# Tuning an antibody Fv against a type I restriction-modification specificity protein

The target is a type I restriction modification DNA specificity domain-containing protein from Moraxellaceae, possibly a single domain of it: MQLKDLAKIFVGLNKKFINQGDTLITVRQLTAQNFTDLGTLEIDDNPDSLVAISPEVFTTQQLQVGDVLLVARGFNMRSVIVRAQDMGDIPLVVGVNCFILRAKPNLLLPEVLVSLLNSEYGQAWLATHNRATVTATISVGRLKKWQIDVPSQENQQKLADFFWQNIATLQALNQLMQQHQRTASAVFHTLMPQGSHHDQ

The starting Fv, numbered sequentially along each chain: VH: QVQLQQSGGGLVQPGGSMKIFCAASGFTISEYDLDWVRQSPEKGLEWVAEIDNDDFLPETYYAESVKGRFTITRDDSKSRMSLQMNSLRAEDTGIYYCSGSKEPLEYWGQGTTVTVSS VL: DIQLTQTPLSLPVSLGDQASISCRSSQSVTGFLGTSYLHWYLQKPGQSPKLLIYKASNRASGVPDRFSGSGSGTDFTLKISSVEAEDLGVYFCSQNVDDITFGGGTKLEIK

Modelled complex:
């Protein structure tokens, strides 16, 4: 099935719509810098990411839980999934260099979509089809035409369960690695006879 | 009872314009992507244009050889589609088929001949 | 663009013979779960193309079981187990994994 039959696809917020109109809504504009290698978002309270948009633009651009975000240009076209924990008091949007992919109910799970896009197969497809000009980009139209082999609903659910378990496992391993690095640093500090900062 | 009935076509001079039409019966056109495919002795079958069935924001697609010169449209309420062809060239000569699909090109019209000759 | 090369260009047969037509793509038309987005059409004289086989091996509605398709990756074959008079015409392969392209055609004709 083509991706357009499995998900709705939108282009992220163009900066020309920022500060346009009489009544404005404050939103947080995400960029590729917010995308982790685990397929999740990392959002900080950086005030520079806040922008103001009209209610009409807000209605079409606001992110929802389960939305998959794809970087649409450059060599690192990774994707992430929007989680309930990512939603705060300030609504989220994503910049124009990203696409919003909203999986259709009962056809495709968003976890399967993000896993496919970040897979070796999905990355190879994106690398082959990202040539629109001298600058490597992928168009919404090209992405819509992507032929996708859809797994059974049972296998989709297994993939979704694994996706969340894998994120949790990788986060725990990263924390353990950081703890071991801190331990090694502390042992070095304890065993080195340096008098200048030993009270720390 | 699915039928695609084509109309229009004929002779046109290079640089001229023409519009060709396709009318559907026996199926709900809004559920289908709509395409134009042309056929010539020199190039065989060549895909020309598509308009998708996305009810929110339909996308149009064009072969590189016709981009900027041809415009595909659909009117689901009238069960028809059209191809506006501008700045026609001799290499645009051929038989033009309309087609509808959910997967491969499944339904085909009878064909309309377009001849671009000086 | 994915180029499709058909062989032979012309295939003369006697009625009742087996016929075999090859289609080779310049790159894979098979998805990661094994679906091949390669299709076969028959164009009879004076008619538009008609879908015969879709996704390499599935017969379209109303297509007799003497028609079969096989292959994966870049190499595909259409077979007719016993050629009948209504099978005469030009056979085209087509792919829709990356845009839509067609093979050059194979004319099936009686000796």
């Amino acid at each position: 099935m083509q991706l357009k039959d499995l998900a709705k696809i939108f282009v992220g917020l163009n900066k020309k719509f920022i500060n346009q109109g009489d009544t404005l809504i404050t939103v947080r504009q995400l960029t590729a810098q917010n995308f982790t290698d685990l397929g999740t978002l990392e959002i900080d309270d950086n005030p520079d990411s806040l922008v103001a948009i009209s209610p009409e633009v807000f209605t079409t651009q606001q992110l929802q839980v389960g939305d998959v975000l794809l970087v649409a240009r450059g060599f690192n076209m990774r994707s992430v999934i929007v989680r309930a924990q990512d939603m705060g008091d300030i609504p989220l949007v994503v910049g124009v260099n990203c696409f919003i992919l909203r999986a259709k109910p009962n056809l495709l799970l968003p976890e399967v979509l993000v896993s496919l896009l970040n897979s070796e197969y999905g990355q190879a497809w994106l690398a082959t089809h990202n040539r629109a000009t001298v600058t490597a980009t992928i168009s919404v139209g090209r992405l819509k035409k992507w032929q996708i082999d859809v797994p059974s609903q049972e296998n989709q659910q297994k993939l979704a369960d694994f996706f969340w378990q894998n994120i949790a496992t990788l986060q725990a391993l990263n924390q353990l690695m950081q703890q071991h690095q801190r331990t090694a640093s502390a042992v070095f500090h304890t065993l080195m006879p340096q008098g200048s900062h030993h009270d720390q | 009872q699915v039928q695609l009935q084509q109309s229009g076509g004929g002779l046109v001079q290079p640089g001229g314009s023409m519009k060709i039409f396709c009318a559907a019966s026996g199926f709900t056109i809004s559920e289908y992507d709509l395409d134009w495919v042309r056929q010539s002795p020199e190039k065989g079958l060549e895909w020309v244009a598509e308009i998708d069935n996305d009810d929110f924001l339909p996308e149009t697609y064009y072969a590189e050889s016709v981009k900027g010169r041809f415009t595909i449209t659909r009117d689901d309420s009238k069960s028809r589609m059209s191809l506006q062809m501008n700045s026609l060239r001799a290499e645009d000569t051929g038989i033009y088929y309309c087609s509808g699909s959910k997967e491969p090109l499944e339904y085909w019209g009878q064909g309309t001949t377009v001849t671009v000759s000086s | 663009d994915i180029q499709l090369t058909q062989t032979p260009l012309s295939l003369p047969v006697s009625l009742g013979d087996q016929a075999s037509i090859s289609c080779r793509s310049s790159q894979s038309v098979t998805g990661f779960l094994g679906t091949s987005y390669l299709h076969w059409y028959l164009q009879k004289p004076g008619q538009s193309p008609k879908l015969l086989i879709y996704k390499a091996s599935n017969r379209a509605s109303g297509v007799p079981d003497r028609f079969s398709g096989s292959g994966s990756g870049t190499d595909f074959t259409l077979k007719i187990s016993s050629v009948e008079a209504e099978d005469l015409g030009v056979y085209f392969c087509s792919q829709n994994v990356d845009d839509i392209t067609f093979g050059g055609g194979t004319k099936l004709e009686i000796k």

Every structure and outcome here is a computer prediction, and none comes from a laboratory measurement.

## CDR-H3 and CDR-L1

Does VH E103R make the association with the target less stable? No, predicted stability is about the same. This CDR-H3 glutamate only grazes target M1, and arginine finds no lasting partner, which may be why reversing the charge matters so little. The starting design remains the reference, the leading design on which each mutant is built and against which it is judged.

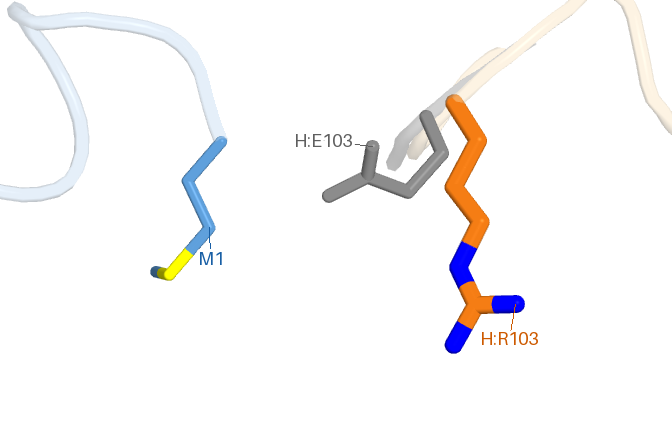
VH E103R near target M1, with the old side chain in gray, the new one in orange and target residues in blue. These views use one predicted model apiece and draw its polar contacts as dashes; the text counts only contacts that most of the models share.

Does VL T35Y compromise binding? It doesn't; it strengthens predicted binding. In CDR-L1, threonine hydrogen-bonds to target D149. Tyrosine bonds to that aspartate through its backbone and also rests against it, so the loop may enclose D149 more snugly. This mutant becomes the reference.

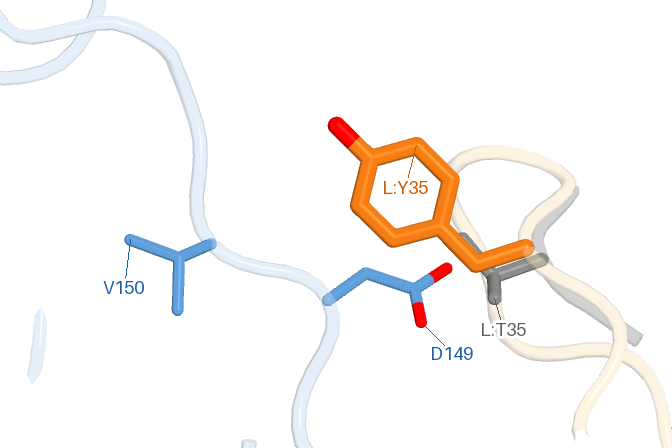
VL T35Y beside target D149 and V150.

Is the VL F32L mutant predicted to bind more strongly? No, it appears comparable. The CDR-L1 phenylalanine lies against target L116, Y121 and D149, and its backbone hydrogen-bonds to D149. The smaller leucine keeps only the Y121 contact and the backbone bond, suggesting that these are the parts that matter. The reference keeps phenylalanine.

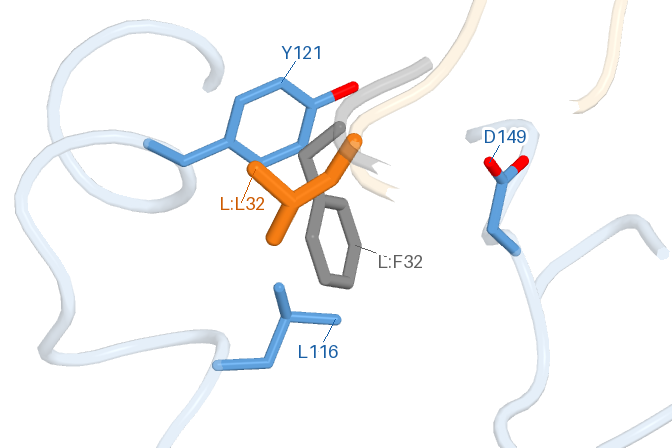
VL F32L with target L116, Y121 and D149.

## The heavy-chain loops

Is VH D33Y+L57G a favourable change for binding? No, it is predicted to be highly unfavourable. VH D33 in CDR-H1 forms a salt bridge with target K4, while VH L57 in CDR-H2 just brushes target K144. The mutant cannot be placed on the target with confidence. Tyrosine removes a charge pairing and glycine may loosen the loop, but their effects cannot be separated. Neither is kept.

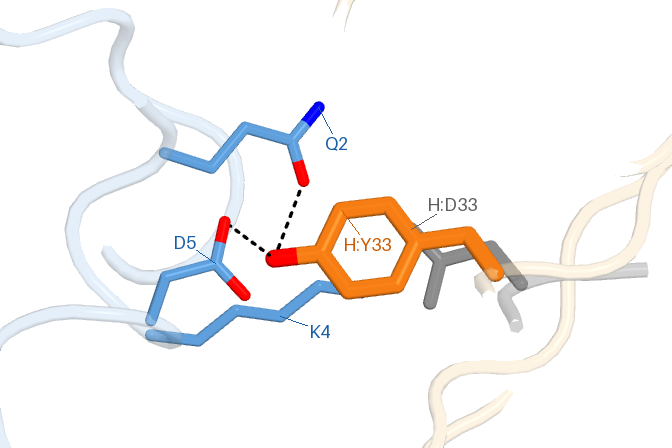
VH D33Y near target Q2, K4 and D5.

Does VH D52W improve recognition of the target? No, predicted recognition worsens sharply, and no reliable binding arrangement emerges. This CDR-H2 aspartate sits against target K4 and forms a salt bridge with target K144. A small acid suits a site between lysines, whereas tryptophan cannot balance their charge and is probably too bulky. The aspartate stays.

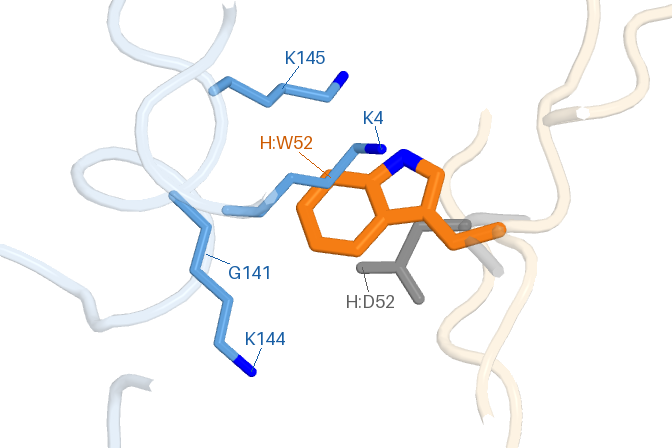
VH D52W among target K4, G141, K144 and K145.

Does VH P104A make the association less stable? No, the modelled association becomes more stable. Neither proline nor alanine at this CDR-H3 position holds a contact with the target, though VL Y37 gains a hydrogen bond to the backbone of target D149. Removing the rigid proline may let neighbouring loops settle differently, but the contacts establish no mechanism. The reference now carries VL T35Y and VH P104A.

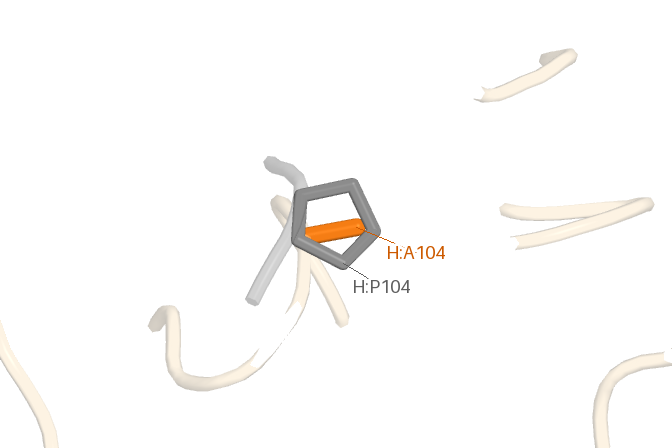
VH P104A, with no target residue close enough to be drawn.

## The light-chain loops

Does VL F32P+Y35T compromise binding? Yes, predicted binding is compromised. Proline still touches target Y121 but loses L116 and D149, including the backbone bond, for which it has no amide hydrogen to donate. Threonine hydrogen-bonds to D149 but gives up tyrosine's packing and backbone bond there, along with a bond to the backbone of target V150. VL G34 also lets go of D149. Either replacement could contribute, and both are dropped.

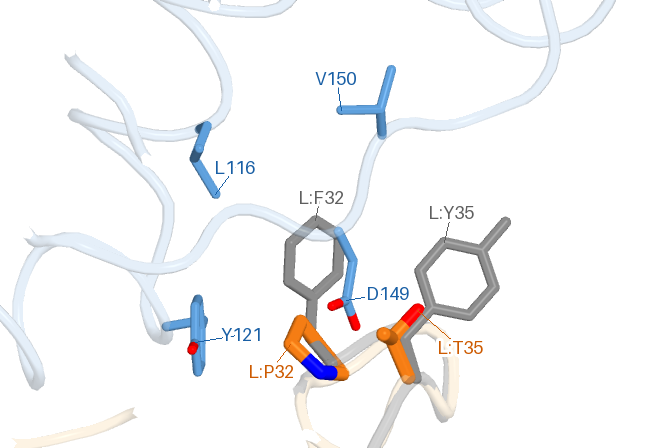
VL F32P+Y35T with target L116, Y121, D149 and V150.

Is VL F32L predicted to bind more strongly now that the reference carries VH A104? No, it again appears comparable. Leucine gives up packing against target L116 and D149 while retaining the Y121 contact and the backbone bond to D149. An aromatic ring seems dispensable here, and the reference is unchanged.

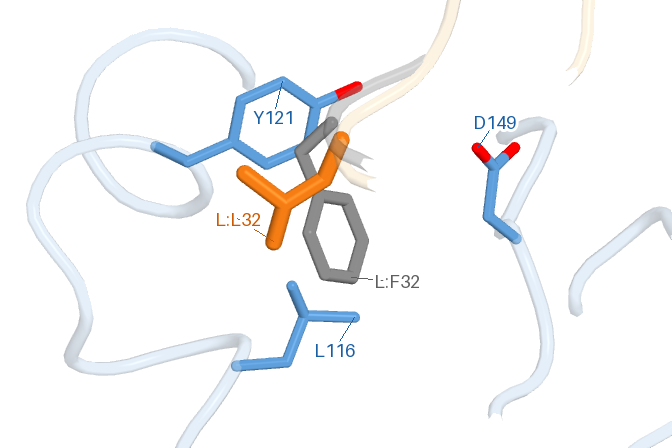
VL F32L beside target L116, Y121 and D149.

Is VL Y35D+D98P favourable for binding? It is predicted to be neutral, neither helpful nor harmful. Aspartate at VL 35 loses the bond to target V150 and brings a like charge close to target D149, yet preserves the packing and backbone bond there. In CDR-L3, proline trades a salt bridge with target R142 for simple contact. Both positions may be fairly tolerant, although opposing effects could cancel. Neither replacement is adopted.

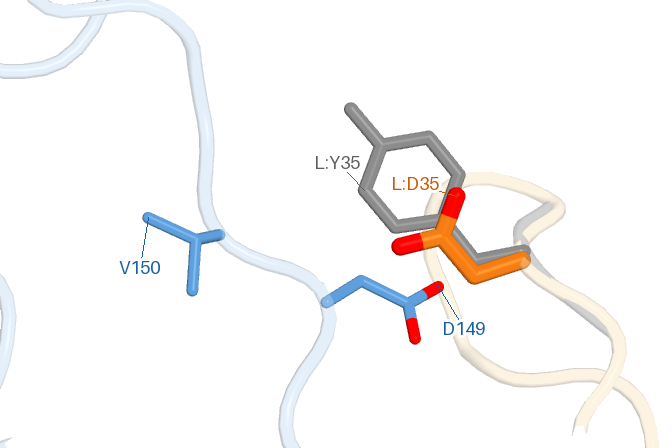
VL Y35D near target D149 and V150.

Does VL G31S+F32K improve recognition? No, computed recognition becomes much worse. VL G31 only skims target Y121 and D149, and serine adds a hydrogen bond to D149. Lysine still meets Y121 but loses L116 and D149. The backbone bonds from VL 32, 33 and 34 to D149 disappear, as does the contact of VL L33 with target P151. CDR-L1 seems to lose its fitted shape, whether from the missing glycine, the new charge or both. The pair is discarded.

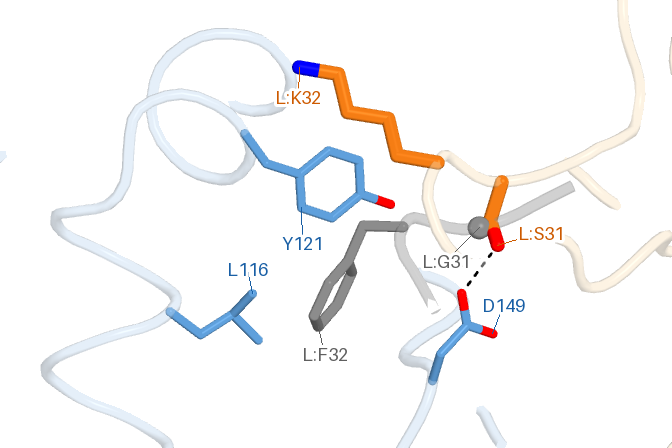
VL G31S+F32K with target L116, Y121 and D149.

## CDR-H3, CDR-L1 and CDR-H2

Does VH E103I make the association less stable? Yes, it is predicted to become less stable. The faint contact with target M1 goes, VL F32 stops packing against target D149, and VL V97 settles against target Q147. These shifts do not clearly explain the result. Since arginine is tolerated, this position may prefer a polar side chain to a branched hydrophobic one. Glutamate is retained.

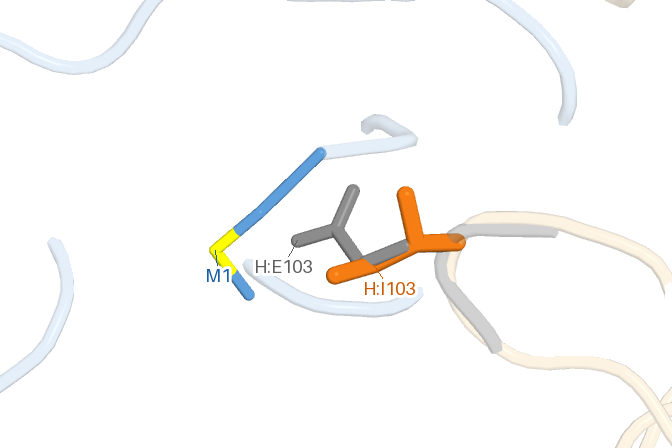
VH E103I near target M1.

Does VL F32I compromise binding? No, predicted binding is intact and about level with the reference. Like leucine, isoleucine sheds the packing against target L116 and D149 but keeps the Y121 contact and the backbone bond to D149. A medium-sized hydrophobic side chain appears sufficient. With no gain, it is not carried forward.

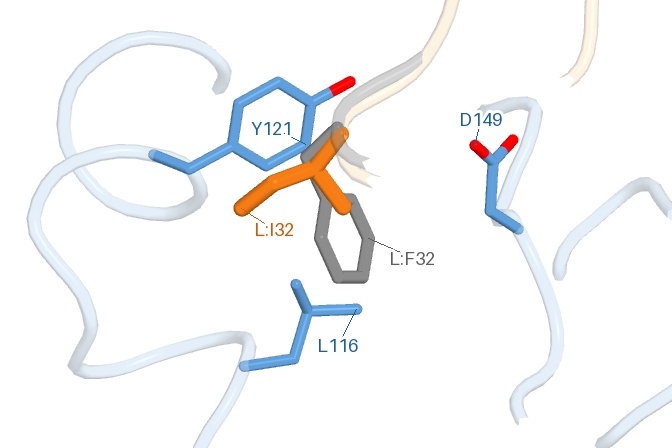
VL F32I with target L116, Y121 and D149.

Is the mutant VH D54F + VL F32I predicted to bind more strongly? No, it appears to bind far more weakly, with no dependable placement on the target. VH D54 in CDR-H2 forms a salt bridge with target K144, which phenylalanine cannot supply. VL F32I alone is neutral on this same reference, so the damage most likely comes from VH D54F. The reference stands.

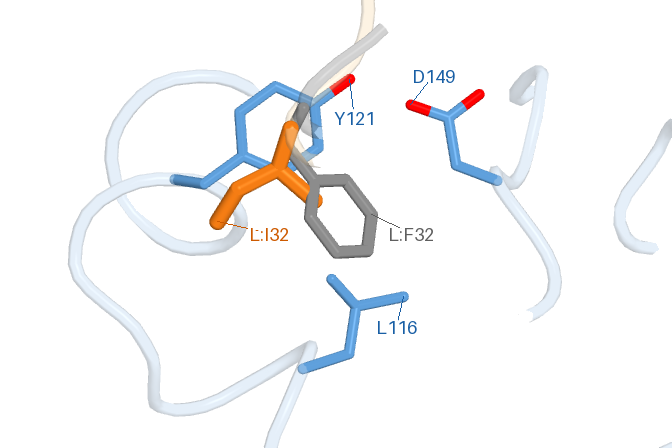
VL F32I near target L116, Y121 and D149.

## CDR-L1 and CDR-L3

Is VL G31Y+D99N favourable for binding? No, the prediction is strongly unfavourable. Tyrosine fills space against target Y121 and Q147 that glycine leaves open, but VL F32 and G34 lose their backbone bonds to target D149, and VL F32 its packing there. Asparagine loses the aspartate's marginal contact with target R142. As in the mutant with serine at VL 31, CDR-L1 loosens its hold, which suggests a need for glycine, though that position is never changed alone. Both replacements are set aside.

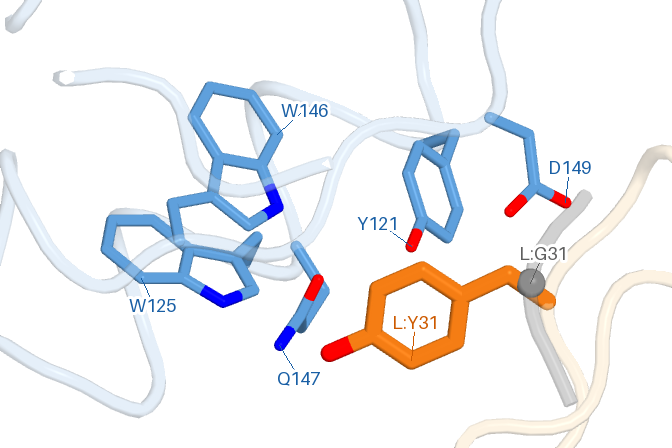
VL G31Y among target Y121, W125, W146, Q147 and D149.

Does VL Y37Q+V97S improve recognition? No, modelled recognition deteriorates greatly. VL Y37 in CDR-L1 lies against target Q147 and D149 and hydrogen-bonds to D149 and the backbone of I148 and D149. Glutamine retains only the Q147 contact. At VL 97 in CDR-L3, valine grazes target K145 and Q147, and serine just Q147. VL G34 and Y35 lose their backbone bonds to D149, and VL F32 leaves target L116. A new salt bridge from VH D55 to target K8 evidently fails to compensate. Losing the tyrosine is a plausible but unisolated cause, and neither replacement is kept.

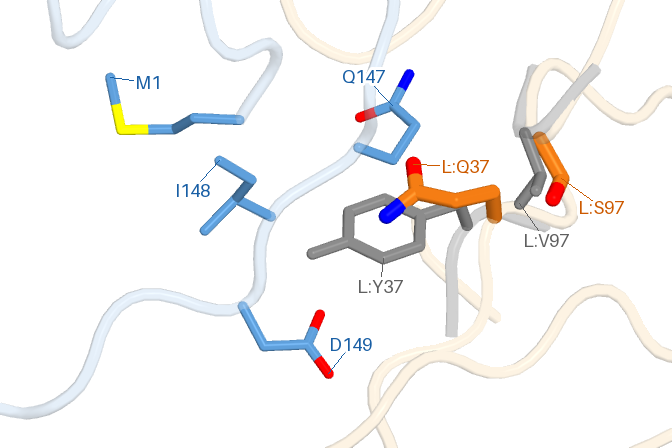
VL Y37Q+V97S with target M1, Q147, I148 and D149.

Does VL F32L+V97F make the association less stable? No, predicted stability rises. Leucine again keeps target Y121 and the backbone bond to D149. Phenylalanine at VL 97 lies firmly against target Q147, which valine hardly reaches, and neighbouring VL D98 gains a hydrogen bond to target H129. Because VL F32L alone is neutral, the larger side chain at VL 97 probably supplies the benefit. Both replacements enter the reference.

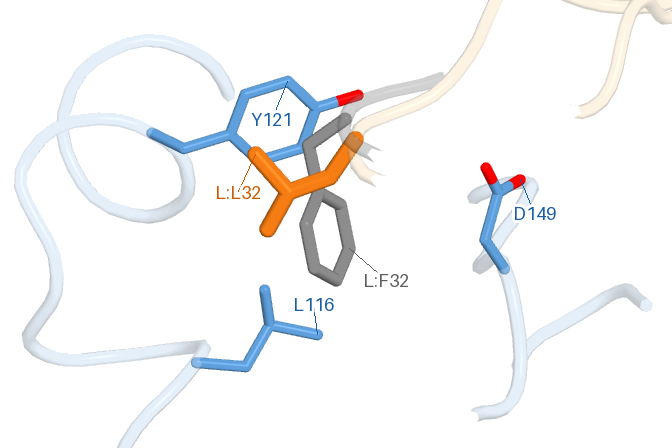
VL F32L next to target L116, Y121 and D149.

Does VL Y37D+D99V compromise binding? Yes, predicted binding is severely compromised, and the complex has no trustworthy arrangement. In the reference, VL Y37 rests on target Q147 and hydrogen-bonds to D149 and the backbone of M1 and I148, while VL D99 forms a salt bridge with target R142. Aspartate is probably too short to replace tyrosine and may repel D149, and valine cannot pair with arginine. Either loss could be responsible, and the reference keeps both original residues.

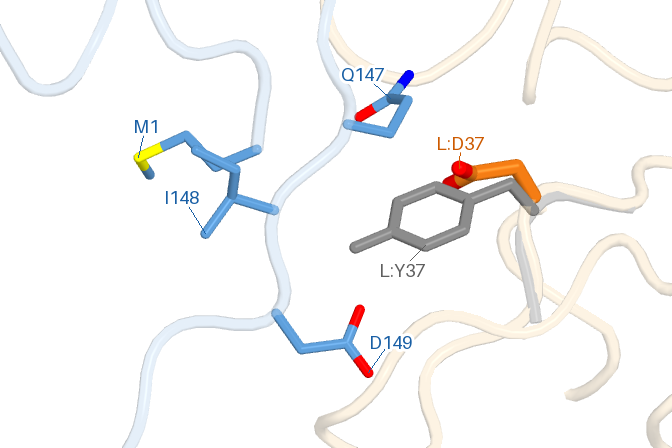
VL Y37D, laid onto the earlier design's pose, with target M1, Q147, I148 and D149.

## The whole interface

The best design carries VH P104A and VL F32L+T35Y+V97F. It is predicted to bind far better than the starting Fv, and its interface is modelled with confidence.

Its sequence is: VH: QVQLQQSGGGLVQPGGSMKIFCAASGFTISEYDLDWVRQSPEKGLEWVAEIDNDDFLPETYYAESVKGRFTITRDDSKSRMSLQMNSLRAEDTGIYYCSGSKEALEYWGQGTTVTVSS VL: DIQLTQTPLSLPVSLGDQASISCRSSQSVTGLLGYSYLHWYLQKPGQSPKLLIYKASNRASGVPDRFSGSGSGTDFTLKISSVEAEDLGVYFCSQNFDDITFGGGTKLEIK

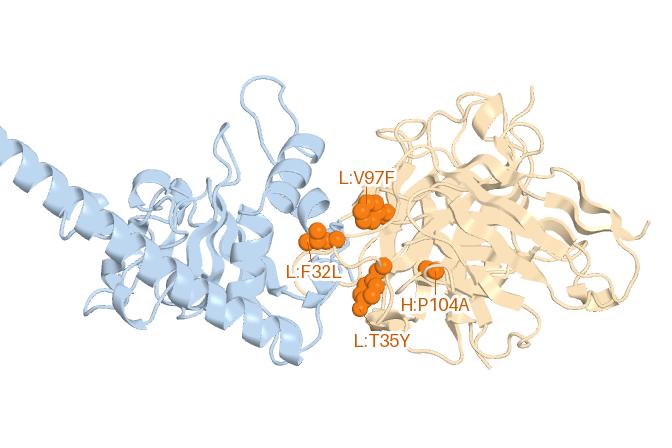
The final complex, with the target in pale blue, the binder in pale orange and side chains that differ from the start as orange spheres.

The predictions favour acidic side chains facing the target's helical lysines and arginine. VH D33 pairs with target K4, VH D52 and D54 with K144, VH E50 with K145, and VL D98 and D99 with R142. The evidence is clearest for VH D52 and D54, while VL D98 appears more replaceable. VH N53 and Y61 add hydrogen bonds to target K4 and G141, but go untested.

Around target Q147 to P151, the predictions favour a CDR-L1 shaped so that the backbone of VL 32 to 35 can bond to D149. That goes with glycine at VL 31, leucine, isoleucine or phenylalanine at VL 32 against target Y121, tyrosine over threonine at VL 35, and tyrosine at VL 37. Phenylalanine at VL 97 suits target Q147. In CDR-H3, away from the main contacts, alanine is preferred to proline at VH 104.

The changes to avoid are aromatic residues in place of the heavy-chain aspartates that pair with target K4 and K144, and isoleucine at VH 103. Replacing VL G31 or Y37, or putting proline or lysine at VL 32, also looks risky, although that evidence comes only from paired replacements.